A minibinder against a family 108 glycoside hydrolase

The starting design is an 82-residue helical minibinder set against a helical face of a glycoside hydrolase family 108 protein from Alphaproteobacteria. All structures and outcomes described here are computed, with no affinity measured.

Target sequence: MTDDEILDRVLLYEGGYVNHANDKGGATNFGVTAATLGAWRNLGRKATSDEVRDMSRSEAIAIYKDRYITQPGFGVITDGNLKMIVIDCAVLYGPRRATIWLQTALGVSADGAIGNQTTTALAKADPKIVGRSILSQRVKRIHARVAEDPTQAVFLKGWLNRANDLLKYAA

Starting design: DASDEAKAMVKSFVKVFSKVLSPETIELLKKVFTSTDPKELEKDYKKLYELVKGNEEVVNNLQLFLGEGFAKFLAKAKAENQ

Here is the predicted structure of the unmutated complex.
């Protein structure tokens, strides 16, 4: 799986979550905010709602690639299926959290920054075992969040379904 | 308290499947989720699987909720049933 294919699948999931409120014509498209788009295009201002609405899917993919692959250093992940799992986690929970889950799965220091320990361990690891460990950490965090704040129970099934769907990439 | 957090997480899991989990299954899940004994875990995984194997959704959710120990057990159990 290529990075573009991974991000296409991630954006498909985001499409499923995008319209939880009356956001038609709002400041976000593909999960990209007016502030993010303004910075990406170097506008010196926030993007307008029209600019956000009219943003192409390919530009959103370029923004996601920068934010969720290049900047976090996930280019070192050579297994496309494991990379899919890590990137999906990074989009939903942030790149730092996704890195911590990867490092925990690899049995290295979980400091949230990819360095030589992480890269060396990744080269030796079975990517299916690593991927299942990451998804298990994610599922446990989902249940811990609902346990801490029961008002979140309405989202529980959707969060679990997305995590379980990713299990096909670690089978 | 880590024990209280673990109990609350099990309660969250049980809430998802409350209509299909027996009281016996719930008590076993509480035991398994906090256990560190590999021999007891293997025995308890087998008992848990026998209680839930008719519900694929529960089995799949348990694979991730319980982690790699249960995932390895499932792989072995499925191979033996082919």

From the binder's first helix, Met9, Ser12 and Phe13 gather around target His143, while Val16 rests on target Leu156 and Leu160. From the fourth helix, Leu64 and Phe65 cover target Val139 and its neighbors, and Asn61 hydrogen-bonds to target Asn164. Salt bridges join binder Glu57 to target Lys157 and binder Glu68 to target Arg132. Each trial modifies the working design, the best so far, and is judged against it. Substitutions are always in the binder.

The first trial, Phe65→Asn, replaces a ring that lies against target Val139 and His143. Predicted binding is sharply reduced. Asn65 hydrogen-bonds to His143 and new bonds form to target Asn161, but the Val139 contact disappears and binder Phe13 lets go of His143. The polar gains apparently cannot repay the lost nonpolar packing, and the starting design stands.

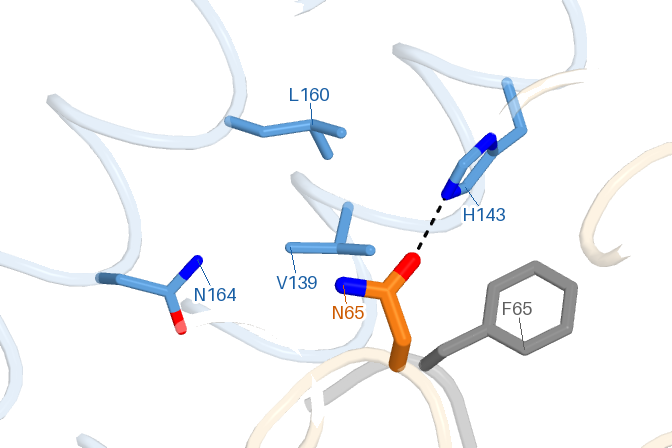
Phe65→Asn beside target Val139 and His143, with the old side chain gray, the new one orange and target residues blue. Only one of the repeated predictions is pictured each time, with dashes for its possible hydrogen bonds; the discussion ignores those that don't recur across predictions.

Asn61→Arg changes the fourth-helix residue that hydrogen-bonds to target Asn164. The modelled interface deteriorates severely, and the substitution is dropped. The variant has no reliable placement on the target, so its contacts cannot be read. A long, positive side chain may be hard to accommodate where a short amide fits, particularly near target Lys157.

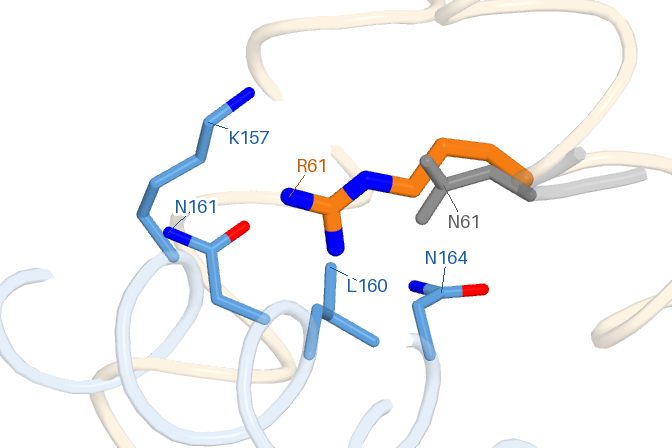
Asn61→Arg near target Lys157, Asn161 and Asn164, overlaid on the earlier pose.

Asn61→Gln + Lys72→Glu lengthens the same amide and reverses a fifth-helix charge that has no lasting contact with the target. This variant is predicted to bind far worse and is set aside. Its position on the target is uncertain, and the trial cannot divide the blame between the substitutions.

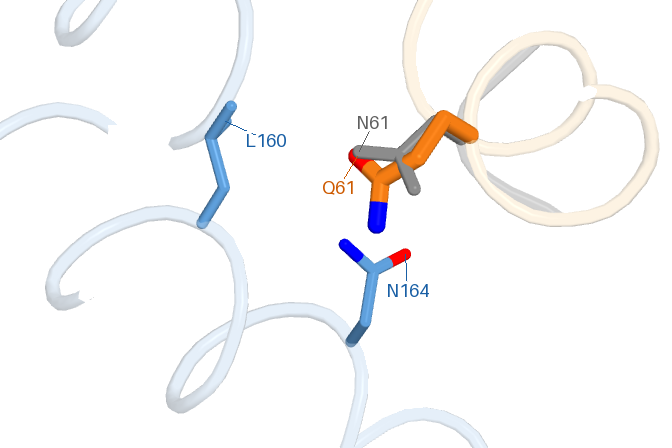
Asn61→Gln near target Leu160 and Asn164, overlaid on the earlier pose.

Phe65→Trp enlarges the ring that meets target Val139 and His143. Predicted affinity is much lower, so phenylalanine stays. No dependable binding geometry emerges. With asparagine also disfavored, the site seems to require a particular shape as well as nonpolar surface.

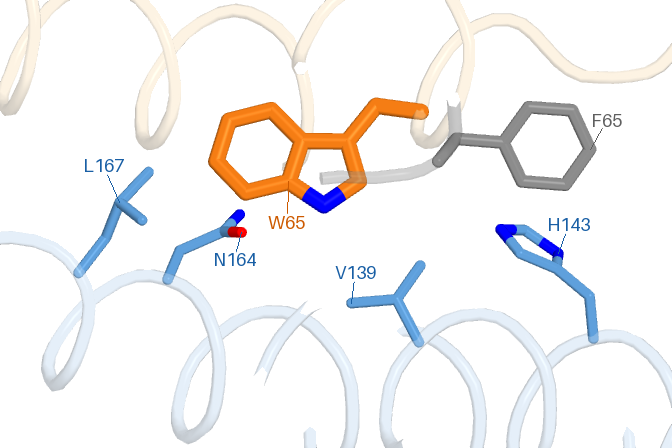
Phe65→Trp among target Val139, His143, Asn164 and Leu167.

Met9→Thr shortens a first-helix side chain that lies across target Lys140, His143 and Ala144. The change is expected to reduce affinity and is not adopted. Thr9 only grazes those residues and target Ala147. A short, branched side chain probably lacks the reach with which methionine covers this surface.

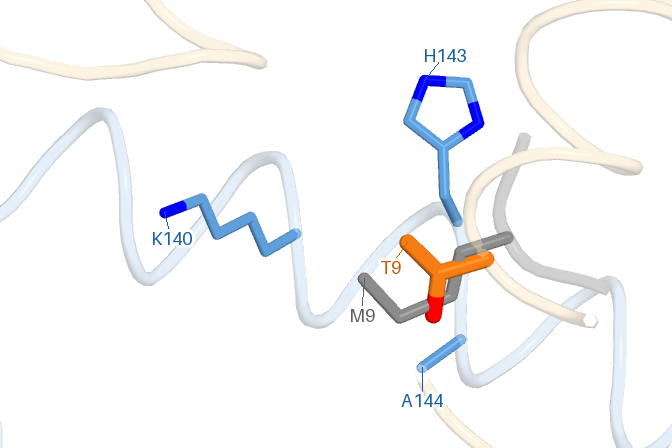
Met9→Thr facing target Lys140, His143 and Ala144.

Gln63→Lys adds a charge to the fourth helix, where glutamine just brushes target Arg132 and Leu167. Predicted binding falls steeply, leaving the starting design in place. The complex is too uncertain to show new contacts, but repulsion from Arg132 is a plausible cause. Even a lightly engaged position can be sensitive to charge.

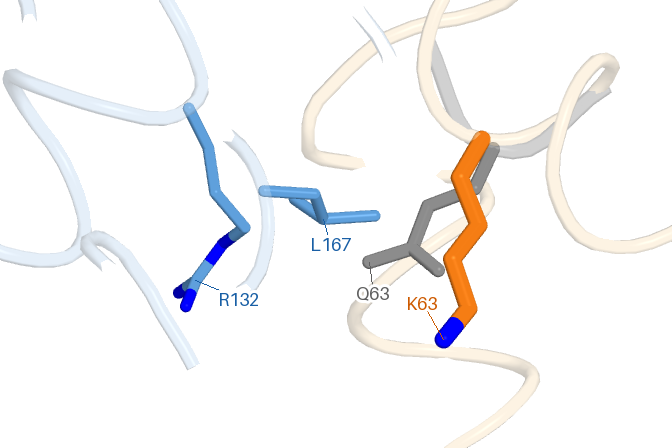
Gln63→Lys near target Arg132 and Leu167, overlaid on the earlier pose.

Phe17→Leu + Phe65→Lys removes a ring that skims target Lys157 along with the ring on Val139 and His143. The modelled interface deteriorates greatly, with no trustworthy pose, and the pair is discarded. Lysine would put a charge on a largely nonpolar patch near target Lys140, although Leu17 may contribute to the loss.

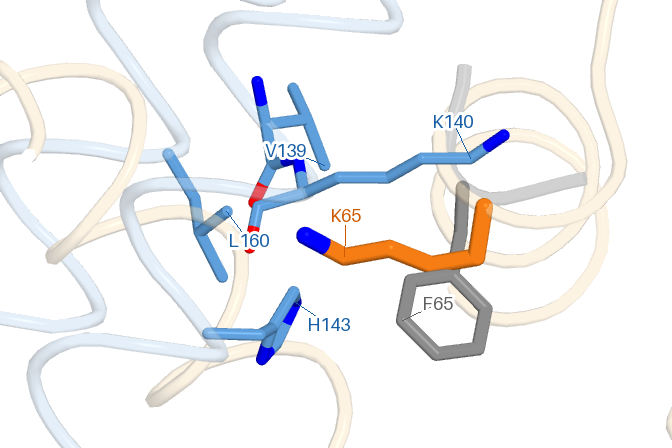
Phe65→Lys near target Val139, Lys140 and His143, overlaid on the earlier pose.

Ser12→Thr + Phe13→Met alters neighbors that both touch and hydrogen-bond to target His143, Phe13 through a backbone bond. Predicted affinity is far lower, and neither is kept. The variant finds no convincing seat on the target. An added methyl group or a missing ring could each disturb the fit around the histidine.

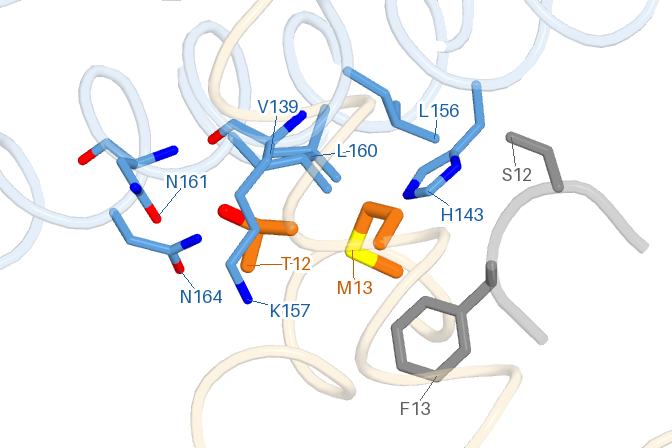
Ser12→Thr + Phe13→Met near target Val139, His143 and Leu160, overlaid on the earlier pose.

Gln63→Met returns to the glutamine lightly touching target Arg132 and Leu167. Predicted binding is improved, and this variant becomes the working design. Met63 settles against Leu167. Methionine has a reach similar to glutamine's and likely offers the leucine a better nonpolar partner, without bringing lysine's charge toward Arg132.

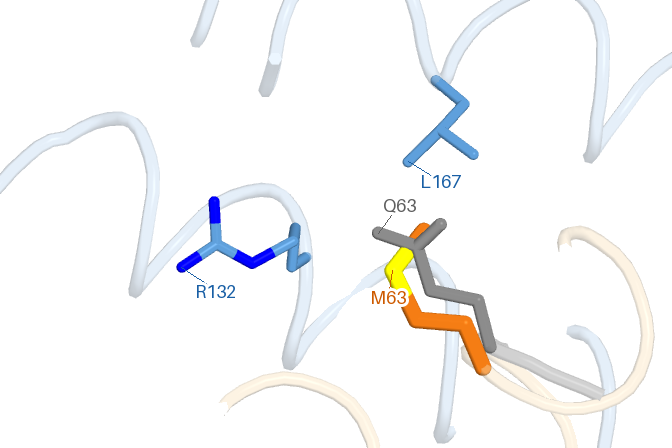
Gln63→Met beside target Arg132 and Leu167.

Val16→His + Glu68→Arg changes the valine on target Leu156 and Leu160 and the glutamate paired with target Arg132. The variant is predicted to bind worse and is not carried forward. His16 keeps the leucine contacts and adds target Lys157, but Arg68 gives up the salt bridge and merely grazes target Ile129. Binder Ala8 also loses a contact it has in the working design, with target Ala147. The broken charge pair and the bulkier residue at 16 are both possible causes.

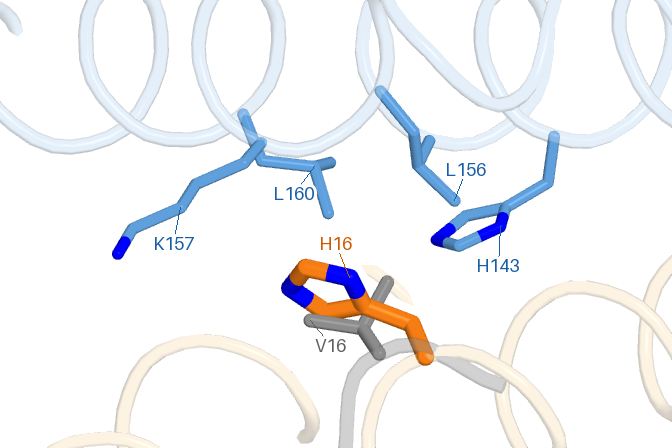
Val16→His facing target Leu156, Lys157 and Leu160.

Lys15→Phe replaces a first-helix lysine in faint contact with target Ala153. Predicted binding is essentially unchanged, and the working design keeps its lysine. Phe15 does lie against target Ala153 and Leu156, so additional contact alone is no guarantee of a gain.

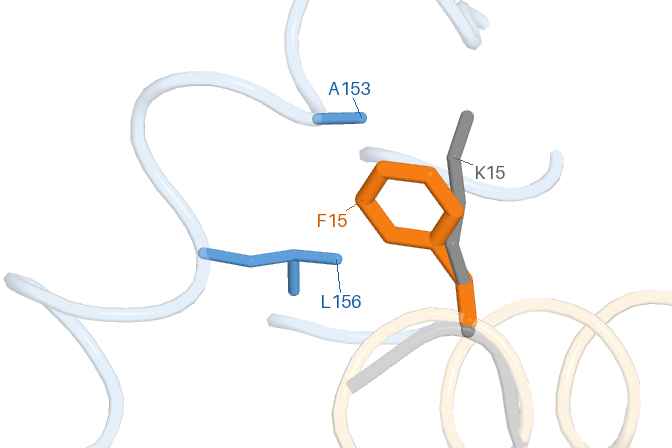
Lys15→Phe beside target Ala153 and Leu156.

Val16→Ala trims the side chain resting on target Leu156 and Leu160. The modelled interface improves, and Ala16 joins Met63 in the working design. Alanine retains Leu156 but no longer packs against Leu160, so the contacts do not explain the gain. Perhaps the smaller residue lets the helices seat more comfortably, or alanine's strong preference for helices helps.

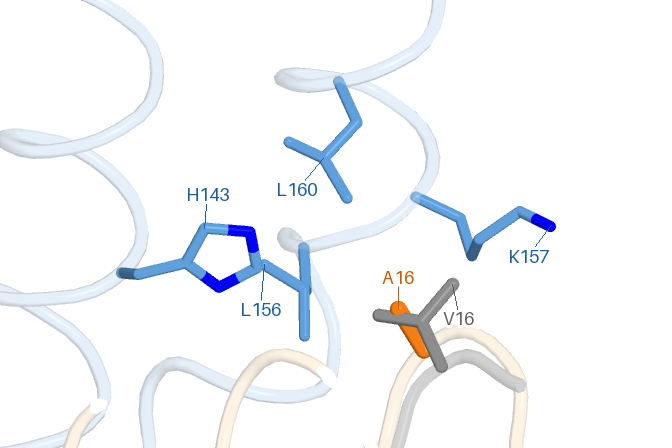
Val16→Ala near target Leu156 and Leu160.

Phe17→Tyr + Asn61→Gln modifies a ring at the fringe of target Lys157 and Leu160 and the amide bonded to target Asn164. Predicted affinity stays about level, and the pair is not taken up. Tyr17 leans on Leu160, while Gln61 trades Asn164 for a hydrogen bond to the Leu160 backbone. Glutamine is thus tolerable here. Its earlier showing with Lys72→Glu may reflect that partner or the different background.

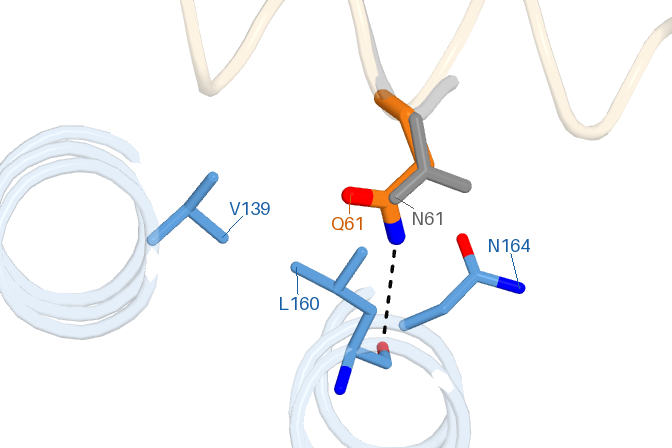
Asn61→Gln near target Val139, Leu160 and Asn164.

Ala16→Met + Phe17→Tyr enlarges the alanine on target Leu156 and again adds a hydroxyl to the ring near Lys157 and Leu160. The pair is expected to reduce affinity greatly, and the working design is retained. Met16 reaches Leu156 and Leu160, but Tyr17 has no stable target contact. Although the fourth helix gains some packing, binder Ala8, Ser12 and Lys15 lose target Ala147, Val146 and Ala153, respectively. Bulk at 16 may lever the first helix away, which would fit the histidine and alanine results, though methionine is not tested alone.

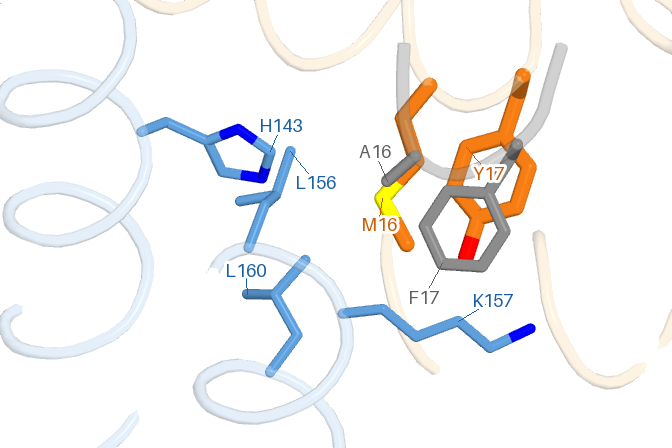
Ala16→Met + Phe17→Tyr near target Leu156, Lys157 and Leu160.

Lys15→Leu + Phe33→Tyr changes a lysine that now rests on target Ala153 and a second-helix residue with no persistent target contact. Predicted affinity is higher, and both substitutions enter the working design. Leu15 only brushes target Val146, Ala153 and Leu156, and Tyr33 remains out of steady contact. Removing a charge beside this nonpolar patch may help, but phenylalanine there gave no gain earlier, and Tyr33 could act through the binder's fold. Neither can be credited alone.

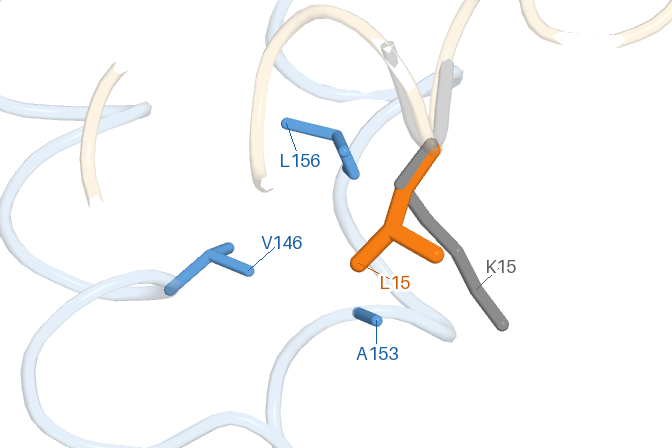
Lys15→Leu near target Val146, Ala153 and Leu156.

Phe13→Leu + Phe65→Leu exchanges the rings on target His143 for smaller aliphatic side chains. Predicted binding is strongly reduced, so both phenylalanines remain. Leu13 still meets His143, but Leu65 contacts target Lys140 instead. Binder Asn61 loses its bond to Asn164, and Ala8 and Ser12 lose Ala147 and Val146. These scattered losses suggest that one or both rings help position the whole binder.

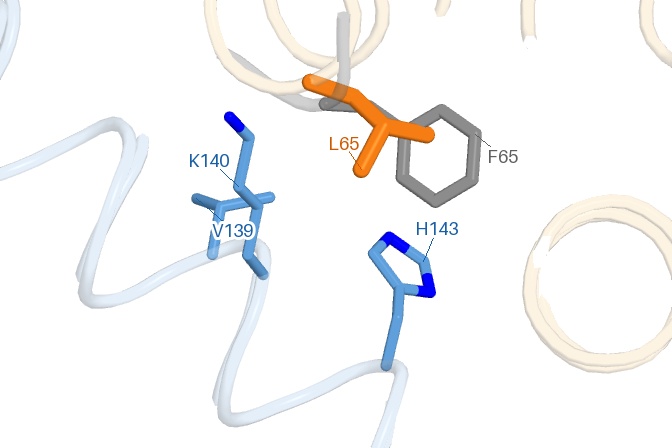
Phe65→Leu beside target Val139, Lys140 and His143.

The best design overall carries Lys15→Leu + Val16→Ala + Phe33→Tyr + Gln63→Met. It is predicted to bind far better than the starting design, and its interface is modelled with confidence.

Final design: DASDEAKAMVKSFVLAFSKVLSPETIELLKKVYTSTDPKELEKDYKKLYELVKGNEEVVNNLMLFLGEGFAKFLAKAKAENQ

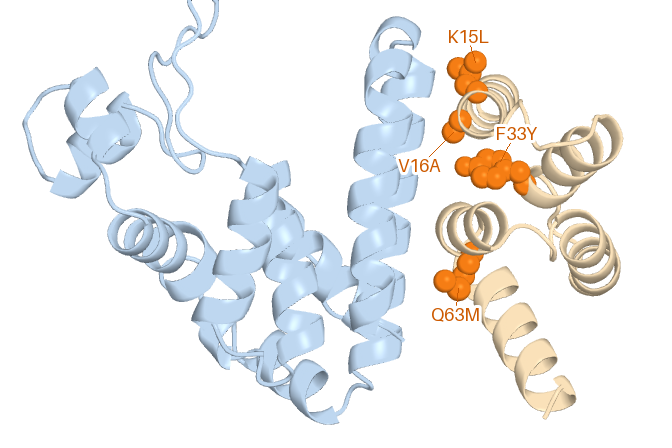
The final complex, with the target pale blue, the binder pale orange and side chains that differ from the start as orange spheres.

On this target, the predictions favor a closely fitted, mostly nonpolar surface centered on His143. The binder surrounds that histidine with a long, flexible Met9, a small hydrogen-bonding Ser12, and the rings of Phe13 and Phe65. Every variant replacing Phe65 has much lower predicted affinity, while the evidence for Ser12 and Phe13 comes only from paired substitutions. Binder Leu64, never varied, covers target Leu135, Ser136 and Val139, and Glu57, also untested, pairs with target Lys157.

Around this center, the predictions favor a small residue at binder position 16 against target Leu156, a neutral amide at 61 near Asn164, and methionine at 63 against Leu167 and Arg132. Leu15 and Tyr33 are supported only together. They disfavor shortening Met9 to threonine, placing positive charge at 61 or 63, and, less certainly, adding bulk at 16 or reversing the charge at 68. Fit appears to matter more than added contact.